# Mutating a minibinder against a MarR family regulator

The target was a MarR family transcriptional regulator from Pseudomonadota.

Target sequence: MTTQNEKTELLQLADFLPYRLATLANRISYAIAEAYSSRFHLTIPAWRVMAVLGLEDNLTAADLVSRTAMDKVAISRAVSSLLDMECIHRELDEDDRRRALLTLTPKGRDIYQRIIPLARCYEQDLLNQLSDEEQQALKQITNKLQKRVNQWERNNVNPATLNKE

Starting minibinder: MSNFDELKDFIRDFPEPAKKVYSLYKNGKKEESKDALHEMFNGVIDYDELESELDEFIEVYEELQ

Co-folded model of the target and the binder:
């Protein structure tokens, strides 16, 4: 019979920050999606594409991959779905015929505007569970962590380079 | 789930575009195959990446046969 206390290493997911943040973010996304997905026939990736285009038009699909930090296949599926629903329009870039630029159609923009208050409602309810001090701390903590992750990517960090610090 | 699993499912969901990419490749029309792959993926694959991404696509497509 093997003892557990000194010879078995387990990654306890409940205490592993990346898992905790990912599962929380996913569950929030699923809750918000319940408010829009059946009504507007949108998947989570499709809504995220619309949200990016709502802020900045005339983006390539590759730009959407970069802006959302989502898998290329997921973005490709979302673009196809939004084109089929006529929520986005695709037009060739006159300066580079190999590029297609995506924009929200009037239909897409109307749906985008209708979803915003639903998404904000869930965000506000979640934040209301926190004191002002907790909201401020959360903002500072997430900013610090995001800054460090940006440095990993900028500096091509790996386990060997982390150990030298 | 791996990127291969996502690519396999994508091919299964869009079999006619995938068949077009493969057919062009097997008939020696590599540049047309790259253009078809670009279109199938709605432009998410930059032109600089199409050669290597096509190689991966063909490998996965043949696995599914």

All structures and binding effects described here, however plausible, were computed rather than measured.

## 1. Glu6Phe/Gly43Leu

In the binder's first helix, Glu6 lay against target Val73, close to the like charge of target Asp71. Gly43, in a binder loop, grazed target Ala61 and Ala62. Replacing both was predicted to make binding far worse than in the starting design, which remained the running best. The mutant could not be placed reliably on the target. Leucine may have crowded the loop, but the two mutations were not separated.

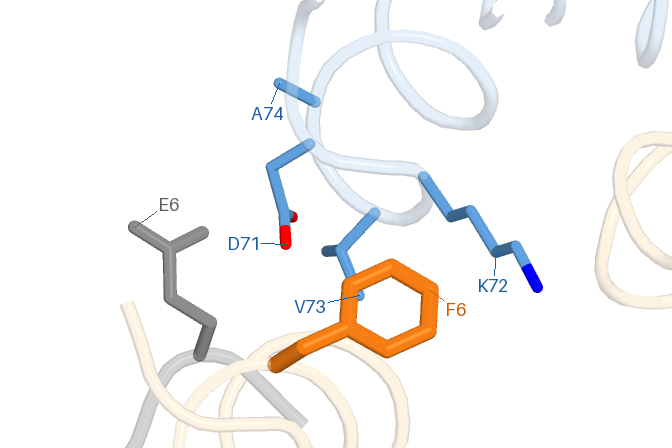
Glu6Phe laid onto the earlier pose near target Asp71, Lys72, Val73 and Ala74, with the old side chain gray, the new one orange and target residues blue. Throughout, dashed lines are the polar contacts of just the one model drawn; the text follows the consensus of the predictions, so the two can differ.

## 2. Phe10Tyr

Binder Phe10, also in the first helix, rested on target Val73, Ser76 and Arg77. The tyrosine mutant was predicted to bind better and became the running best. Its ring kept those contacts and added a hydrogen bond to Ser76. The gain probably came from the hydroxyl, which offered the serine a polar partner without sacrificing aromatic packing.

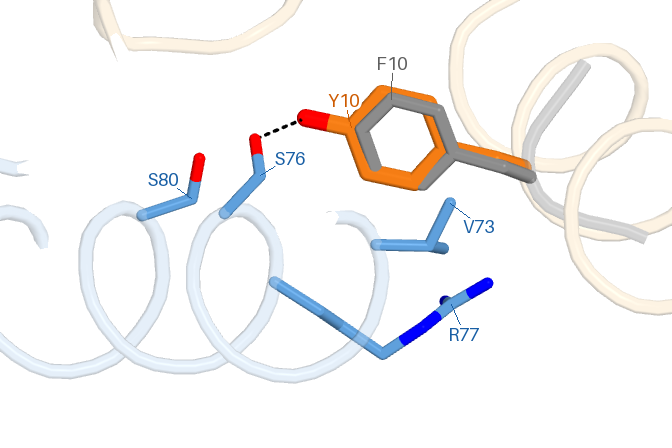
Phe10Tyr beside target Val73, Ser76, Arg77 and Ser80.

## 3. Tyr10Phe/Tyr47Ile

This mutant removed the hydroxyl from binder Tyr10, which bonded to target Ser76, and replaced Tyr47, which leaned on target Arg98 from the fourth helix. It was expected to reduce affinity sharply and was dropped. No dependable binding pose emerged. Since the starting design had docked with Phe10, suspicion fell on Ile47, whose branched side chain may have fitted poorly there.

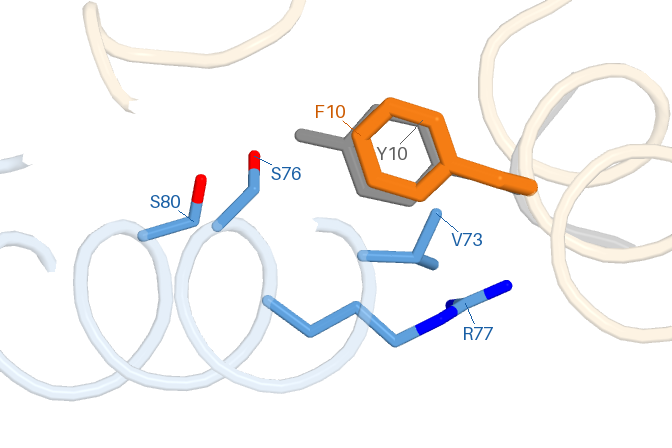
Tyr10Phe with target Val73, Ser76, Arg77 and Ser80.

## 4. Tyr47Pro/Glu53Asp

Both positions lay in the binder's fourth helix, where Tyr47 met target Arg98 and Glu53 now only just reached target Lys72. The pair was expected to enhance affinity, and both mutations joined the running best. Pro47 had no lasting target contact, while Asp53 formed a salt bridge with Lys72. The shorter acid may have placed its charge better, or proline may have steadied the start of the helix. Either way, an aromatic ring at position 47 was dispensable.

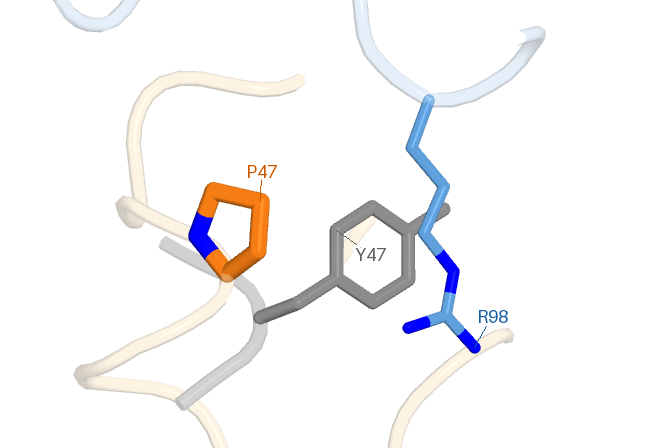
Tyr47Pro near target Arg98.

## 5. His38Asn/Val44Pro

His38, in the binder's third helix, lay along target Arg98. Binder loop residue Val44 nestled among target Ala61, Val65, Lys72, Ile75 and Ser76. Predicted binding was far worse, so neither mutation was kept. The mutant's position on the target was uncertain. Proline could have distorted the loop, and asparagine could have lost the flat surface that histidine offered the arginine.

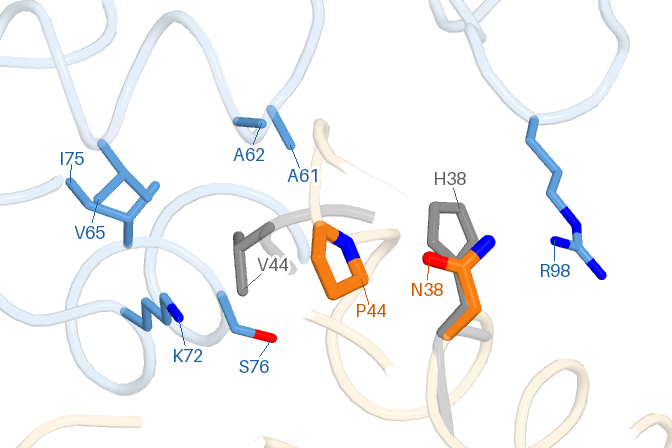
Val44Pro and His38Asn laid onto the earlier pose, with target Ala61, Ala62, Val65, Lys72, Ile75, Ser76 and Arg98.

## 6. Asp9Gln/Glu31Ile

Two binder acids sat at the edge of the interface, Asp9 brushing target Arg77 and Glu31 brushing target Arg98. With both neutralized, the mutant was predicted to bind worse and was set aside. Gln9 still skimmed Arg77, and Ile31 made no persistent contact. Losing negative charge near these arginines plausibly weakened a longer-range attraction.

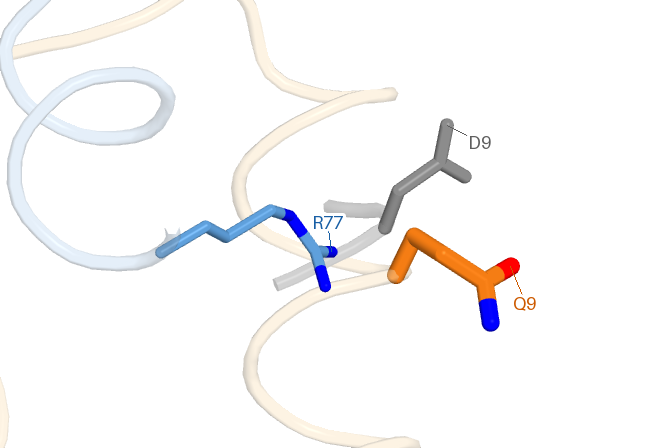
Asp9Gln next to target Arg77.

## 7. Asp35Pro/Glu49Phe

Binder Asp35, in the third helix, formed a salt bridge with target Arg98, and binder Glu49, in the fourth, formed one with target Lys72. These mutations were expected to reduce affinity greatly and were discarded. Neither new residue engaged the target. Binder Phe14 gained contact with target Ser80, but binder Gly43 lost a backbone hydrogen bond to target Ala62, and binder Val44 left target Ile75. The missing charge pairs were a likely cause, perhaps compounded by a proline within a helix.

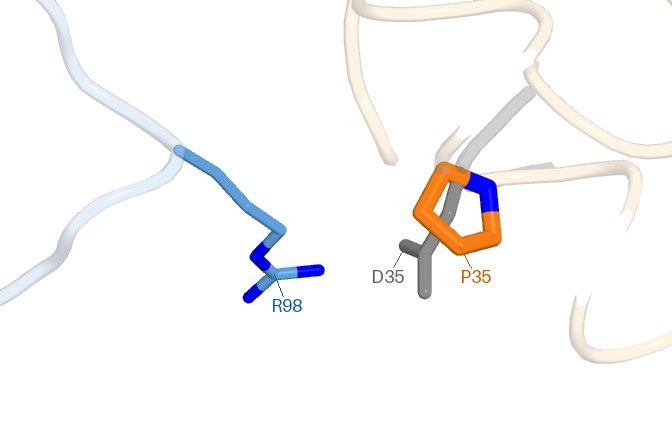
Asp35Pro near target Arg98.

## 8. Tyr10Phe/Val44Asp

Binder Tyr10 touched target Val73 and Arg77 and hydrogen-bonded to Ser76, while binder Val44 occupied the largely nonpolar patch around target Ala61, Val65 and Ile75. The mutant was predicted to bind far worse, leaving the running best unchanged. It yielded no credible pose. Burying a carboxylate in that patch was probably costly despite nearby target Lys72, though the lost tyrosine hydroxyl may also have contributed.

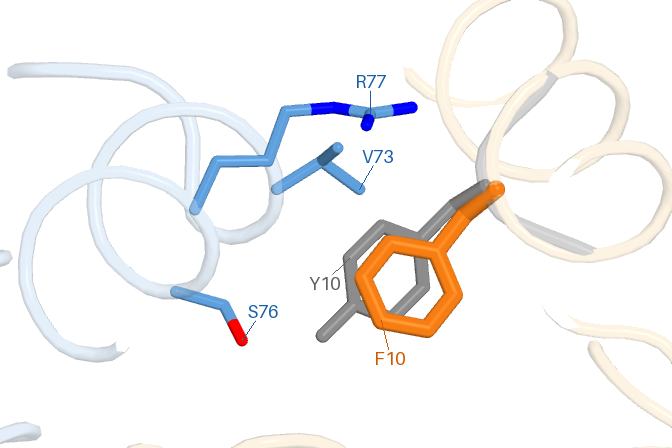
Tyr10Phe laid onto the earlier pose beside target Val73, Ser76 and Arg77.

## 9. Met40Thr

Met40, in the binder's third helix, made only glancing contact with target Ser76. Threonine here was expected to reduce affinity severely and was not adopted. It touched Ser76 just as lightly. Binder Asp9 even gained a backbone hydrogen bond to target Arg77, and binder Phe41 settled against Ser76, so the contacts did not explain the result. Methionine may have supported the binder's own fold, and threonine is a poorer helix former.

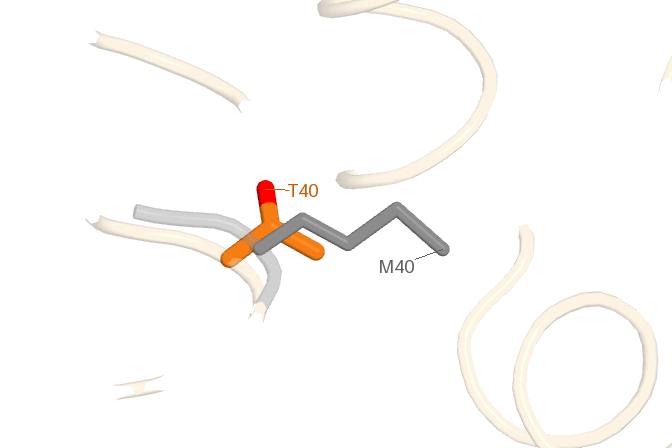
Met40Thr, with no target residue close enough to be drawn.

## 10. Tyr10Trp

Binder Tyr10 combined packing against target Val73, Ser76 and Arg77 with a hydrogen bond to Ser76. With tryptophan, the binder was predicted to bind far worse, so tyrosine stayed. The indole touched the same residues but lacked the hydrogen bond. Phenylalanine had lacked it too, and the larger ring may have carried an additional cost in fit.

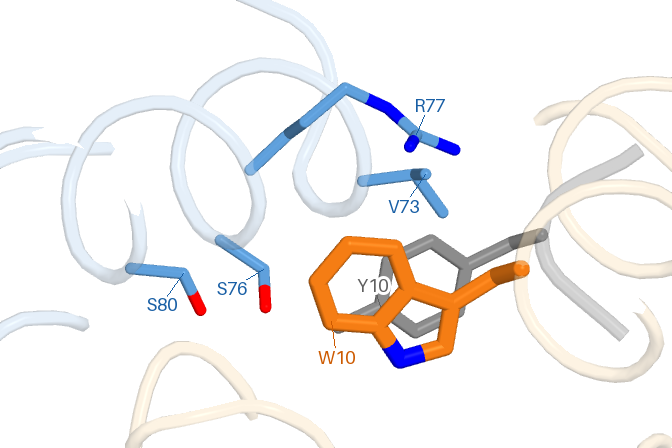
Tyr10Trp against target Val73, Ser76, Arg77 and Ser80.

## 11. Glu6Asp/Gly43Ser

Binder Glu6 contacted target Val73 near Asp71, and binder Gly43 shared a backbone-to-backbone hydrogen bond with target Ala62. The pair was expected to reduce affinity by a wide margin and was rejected. Asp6 lost the Val73 contact while staying near the repelling Asp71. Ser43 merely skirted target Ala61 and Ala62, and binder Asn42 lost its hydrogen bond to target Ser80. Even a small side chain at position 43 may have displaced the loop, although Asp6 could share the blame.

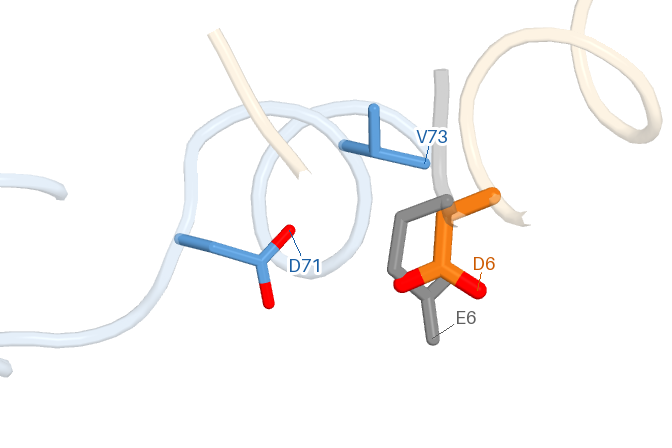
Glu6Asp near target Asp71 and Val73.

## 12. Phe41Leu/Val44Ala

Phe41, at the end of the binder's third helix, hydrogen-bonded through its backbone to target Ser76. Binder Val44 sat among target Ala61, Val65, Lys72, Ile75 and Ser76. Shrinking both gave a mutant predicted to bind far worse, and it was not carried forward. No trustworthy complex was obtained. Leucine could in principle make the same backbone bond, so lost side-chain packing, within the binder or against the target, seemed the likelier cause.

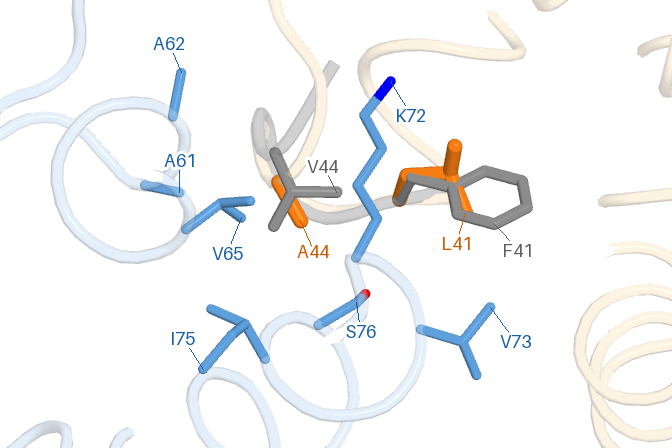
Val44Ala and Phe41Leu laid onto the earlier pose, with target Ala61, Ala62, Val65, Lys72, Val73, Ile75 and Ser76.

## 13. Asp5Glu/Val44Ala

Asp5, in the binder's first helix, had no regular target partner, whereas binder Val44 contacted the patch around target Val65 and Ile75. This mutant was predicted to bind better and became the running best. Glu5 stayed clear of the target, and Ala44 retained only the contact with target Lys72. Elsewhere, binder Glu31 gained a backbone hydrogen bond to target Arg98, and binder Phe41 reached target Val73.

The smaller loop residue may have let the binder settle differently, or glutamate may have stabilized the first helix. Because Ala44 was tolerated here, Leu41 became the main suspect in mutant 12.

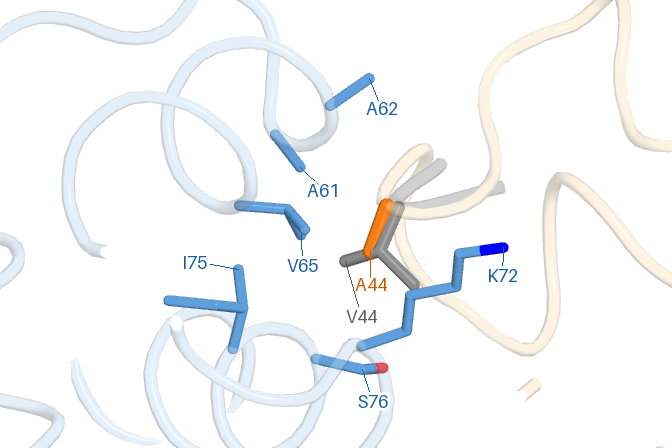
Val44Ala with target Ala61, Ala62, Val65, Lys72, Ile75 and Ser76.

## 14. Glu31Asp/Asn42Tyr

Binder Glu31 now held target Arg98 through a salt bridge and a backbone hydrogen bond. Binder loop residue Asn42 hydrogen-bonded to target Ser76, Ser80 and Arg90 and touched Val79. The mutations were expected to reduce affinity and were not retained.

Asp31 lost Arg98, perhaps for lack of reach. Tyr42 spread over target Ser76, Val79, Ser80, Leu83 and Arg90 but hydrogen-bonded only to Ser80. Binder Glu39 paired with target Arg90 and binder Ala44 met target Ala61, while the binder's Tyr10 lost its bond to Ser76 and its Leu50 left Arg98. The added contacts apparently did not repay the lost ones.

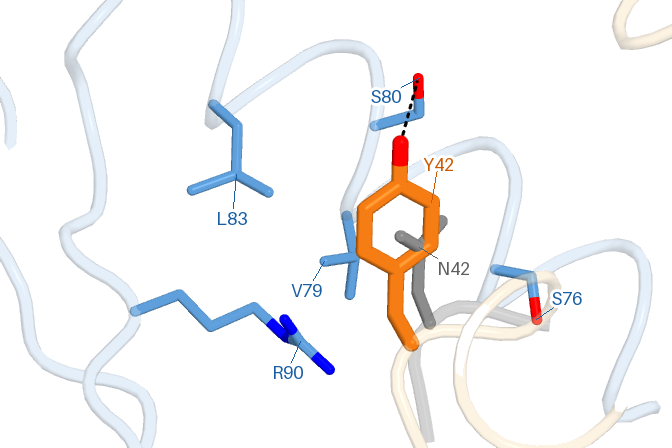
Asn42Tyr among target Ser76, Val79, Ser80, Leu83 and Arg90.

## 15. Lys34Asp/Leu50Gln

Target Arg98 was lightly touched by Lys34 from the binder's third helix and more firmly by Leu50 from the fourth. The mutant was predicted to bind far worse, and the running best stood. Asp34 formed no salt bridge, and Gln50 only grazed the arginine. Binder Ala44 gained target Ala61, but binder Glu6 lost target Val73. Leucine's nonpolar surface may have supported both the arginine and the binder's helices, and an extra acid nearby did not compensate.

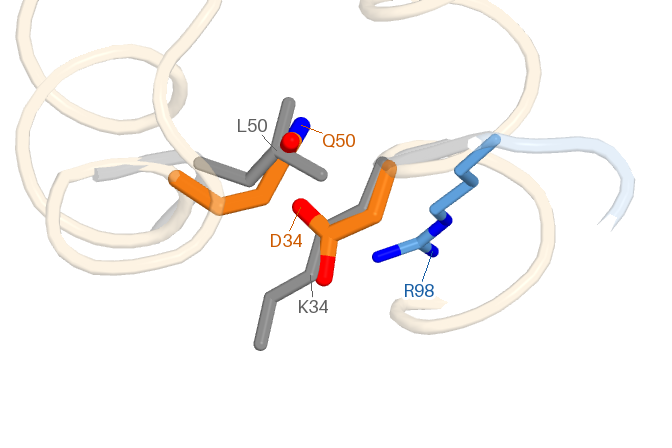
Leu50Gln and Lys34Asp around target Arg98.

## 16. Glu5Asp/Tyr10Phe

These mutations restored two starting residues, replacing binder Glu5, which was away from the target, and binder Tyr10, which touched target Val73 and Arg77 and bonded to Ser76. The reversion was expected to reduce affinity and was abandoned. Asp5 found no partner, and Phe10 kept the packing without the hydrogen bond. Binder Phe41 gained target Lys72, while binder Glu31 lost its backbone bond to target Arg98. The result agreed with the hydroxyl's value in mutant 2, though Asp5 may have mattered too.

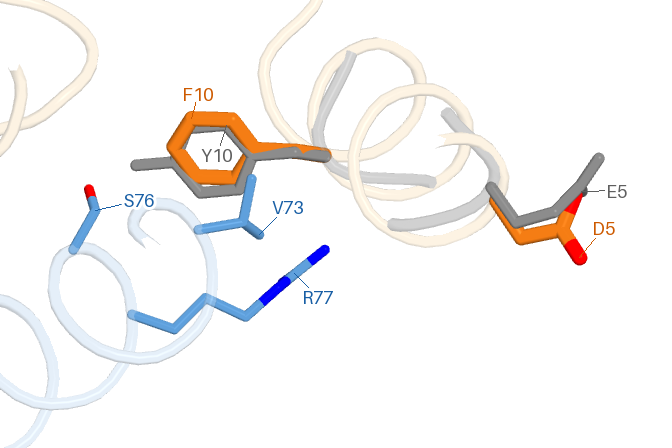
Tyr10Phe and Glu5Asp, with target Val73, Ser76 and Arg77.

## 17. Asp13Leu/Glu49Ile

Binder Asp13 formed a salt bridge from the first helix to target Arg77, and binder Glu49 formed another to target Lys72. Making both nonpolar was predicted to make binding far worse, so both acids stayed. The mutant had no well-defined place on the target. As in mutant 7, basic target residues were probably left without charge partners, but the cost of each mutation was unresolved.

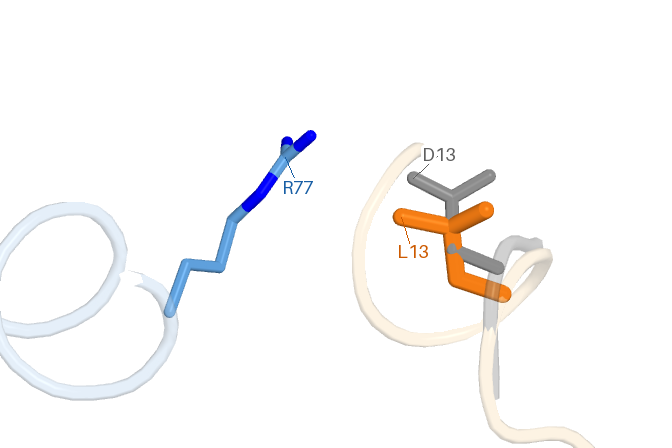
Asp13Leu beside target Arg77.

## 18. Asn42Gly

Binder Asn42 hydrogen-bonded to the backbone and side chain of target Ser76, as well as to Ser80 and Arg90, and rested against Val79. Removing its side chain was expected to reduce affinity drastically, and the mutation was not kept. Gly42 had only faint contact with target Ala61, Ser76 and Arg90, and binder Glu31 lost its backbone bond to target Arg98. This single mutation suggested that the asparagine anchored the loop, with glycine's flexibility possibly adding to the loss.

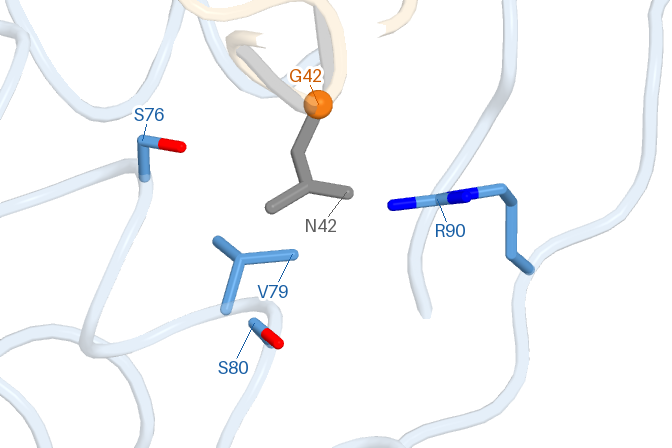
Asn42Gly with target Ser76, Val79, Ser80 and Arg90.

## The final design and the target's preferences

The best design overall was mutant 13, carrying Asp5Glu/Phe10Tyr/Val44Ala/Tyr47Pro/Glu53Asp. It was predicted to bind far better than the starting design, with a confidently modelled interface.

Final minibinder: MSNFEELKDYIRDFPEPAKKVYSLYKNGKKEESKDALHEMFNGAIDPDELESDLDEFIEVYEELQ

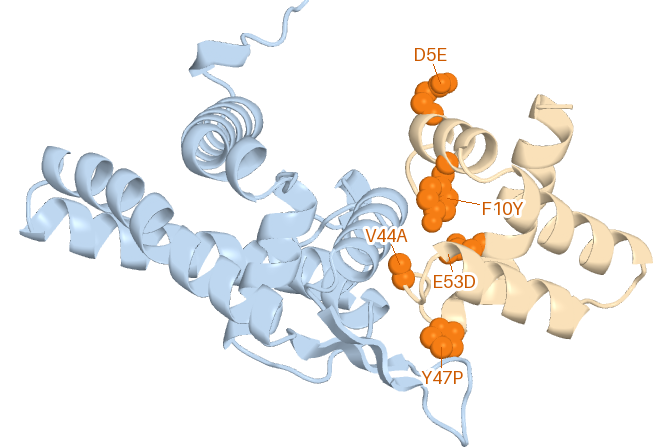
The whole final complex, with the target pale blue, the binder pale orange and side chains that differ from the start as orange spheres.

The predictions favored precise hydrogen bonding around target Ser76, and single mutations gave the clearest evidence here. Binder position 10 did best with tyrosine, which supplied both a ring and a hydroxyl. Position 42 did best with asparagine, whose compact amide reached target Ser76, Ser80 and Arg90.

Around this center, the favored design presented acids to the target's basic residues: Asp13 to Arg77, Glu31 and Asp35 to Arg98, and Glu49 and Asp53 to Lys72. The binder's His38 and Leu50 lay against target Arg98, and its Glu6 and Phe41 against target Val73. In the binder loop, the predictions favored glycine at 43, bonded to the backbone of target Ala62, and a small nonpolar residue at 44. These preferences came from paired mutations and were less certain.

The changes to avoid, according to the predictions, were tryptophan at binder position 10, glycine at 42 and threonine at 40, even though Met40 hardly met the target. Mutants that swapped salt-bridging acids for nonpolar residues, added a side chain at 43, or put proline or aspartate at 44 also fared badly.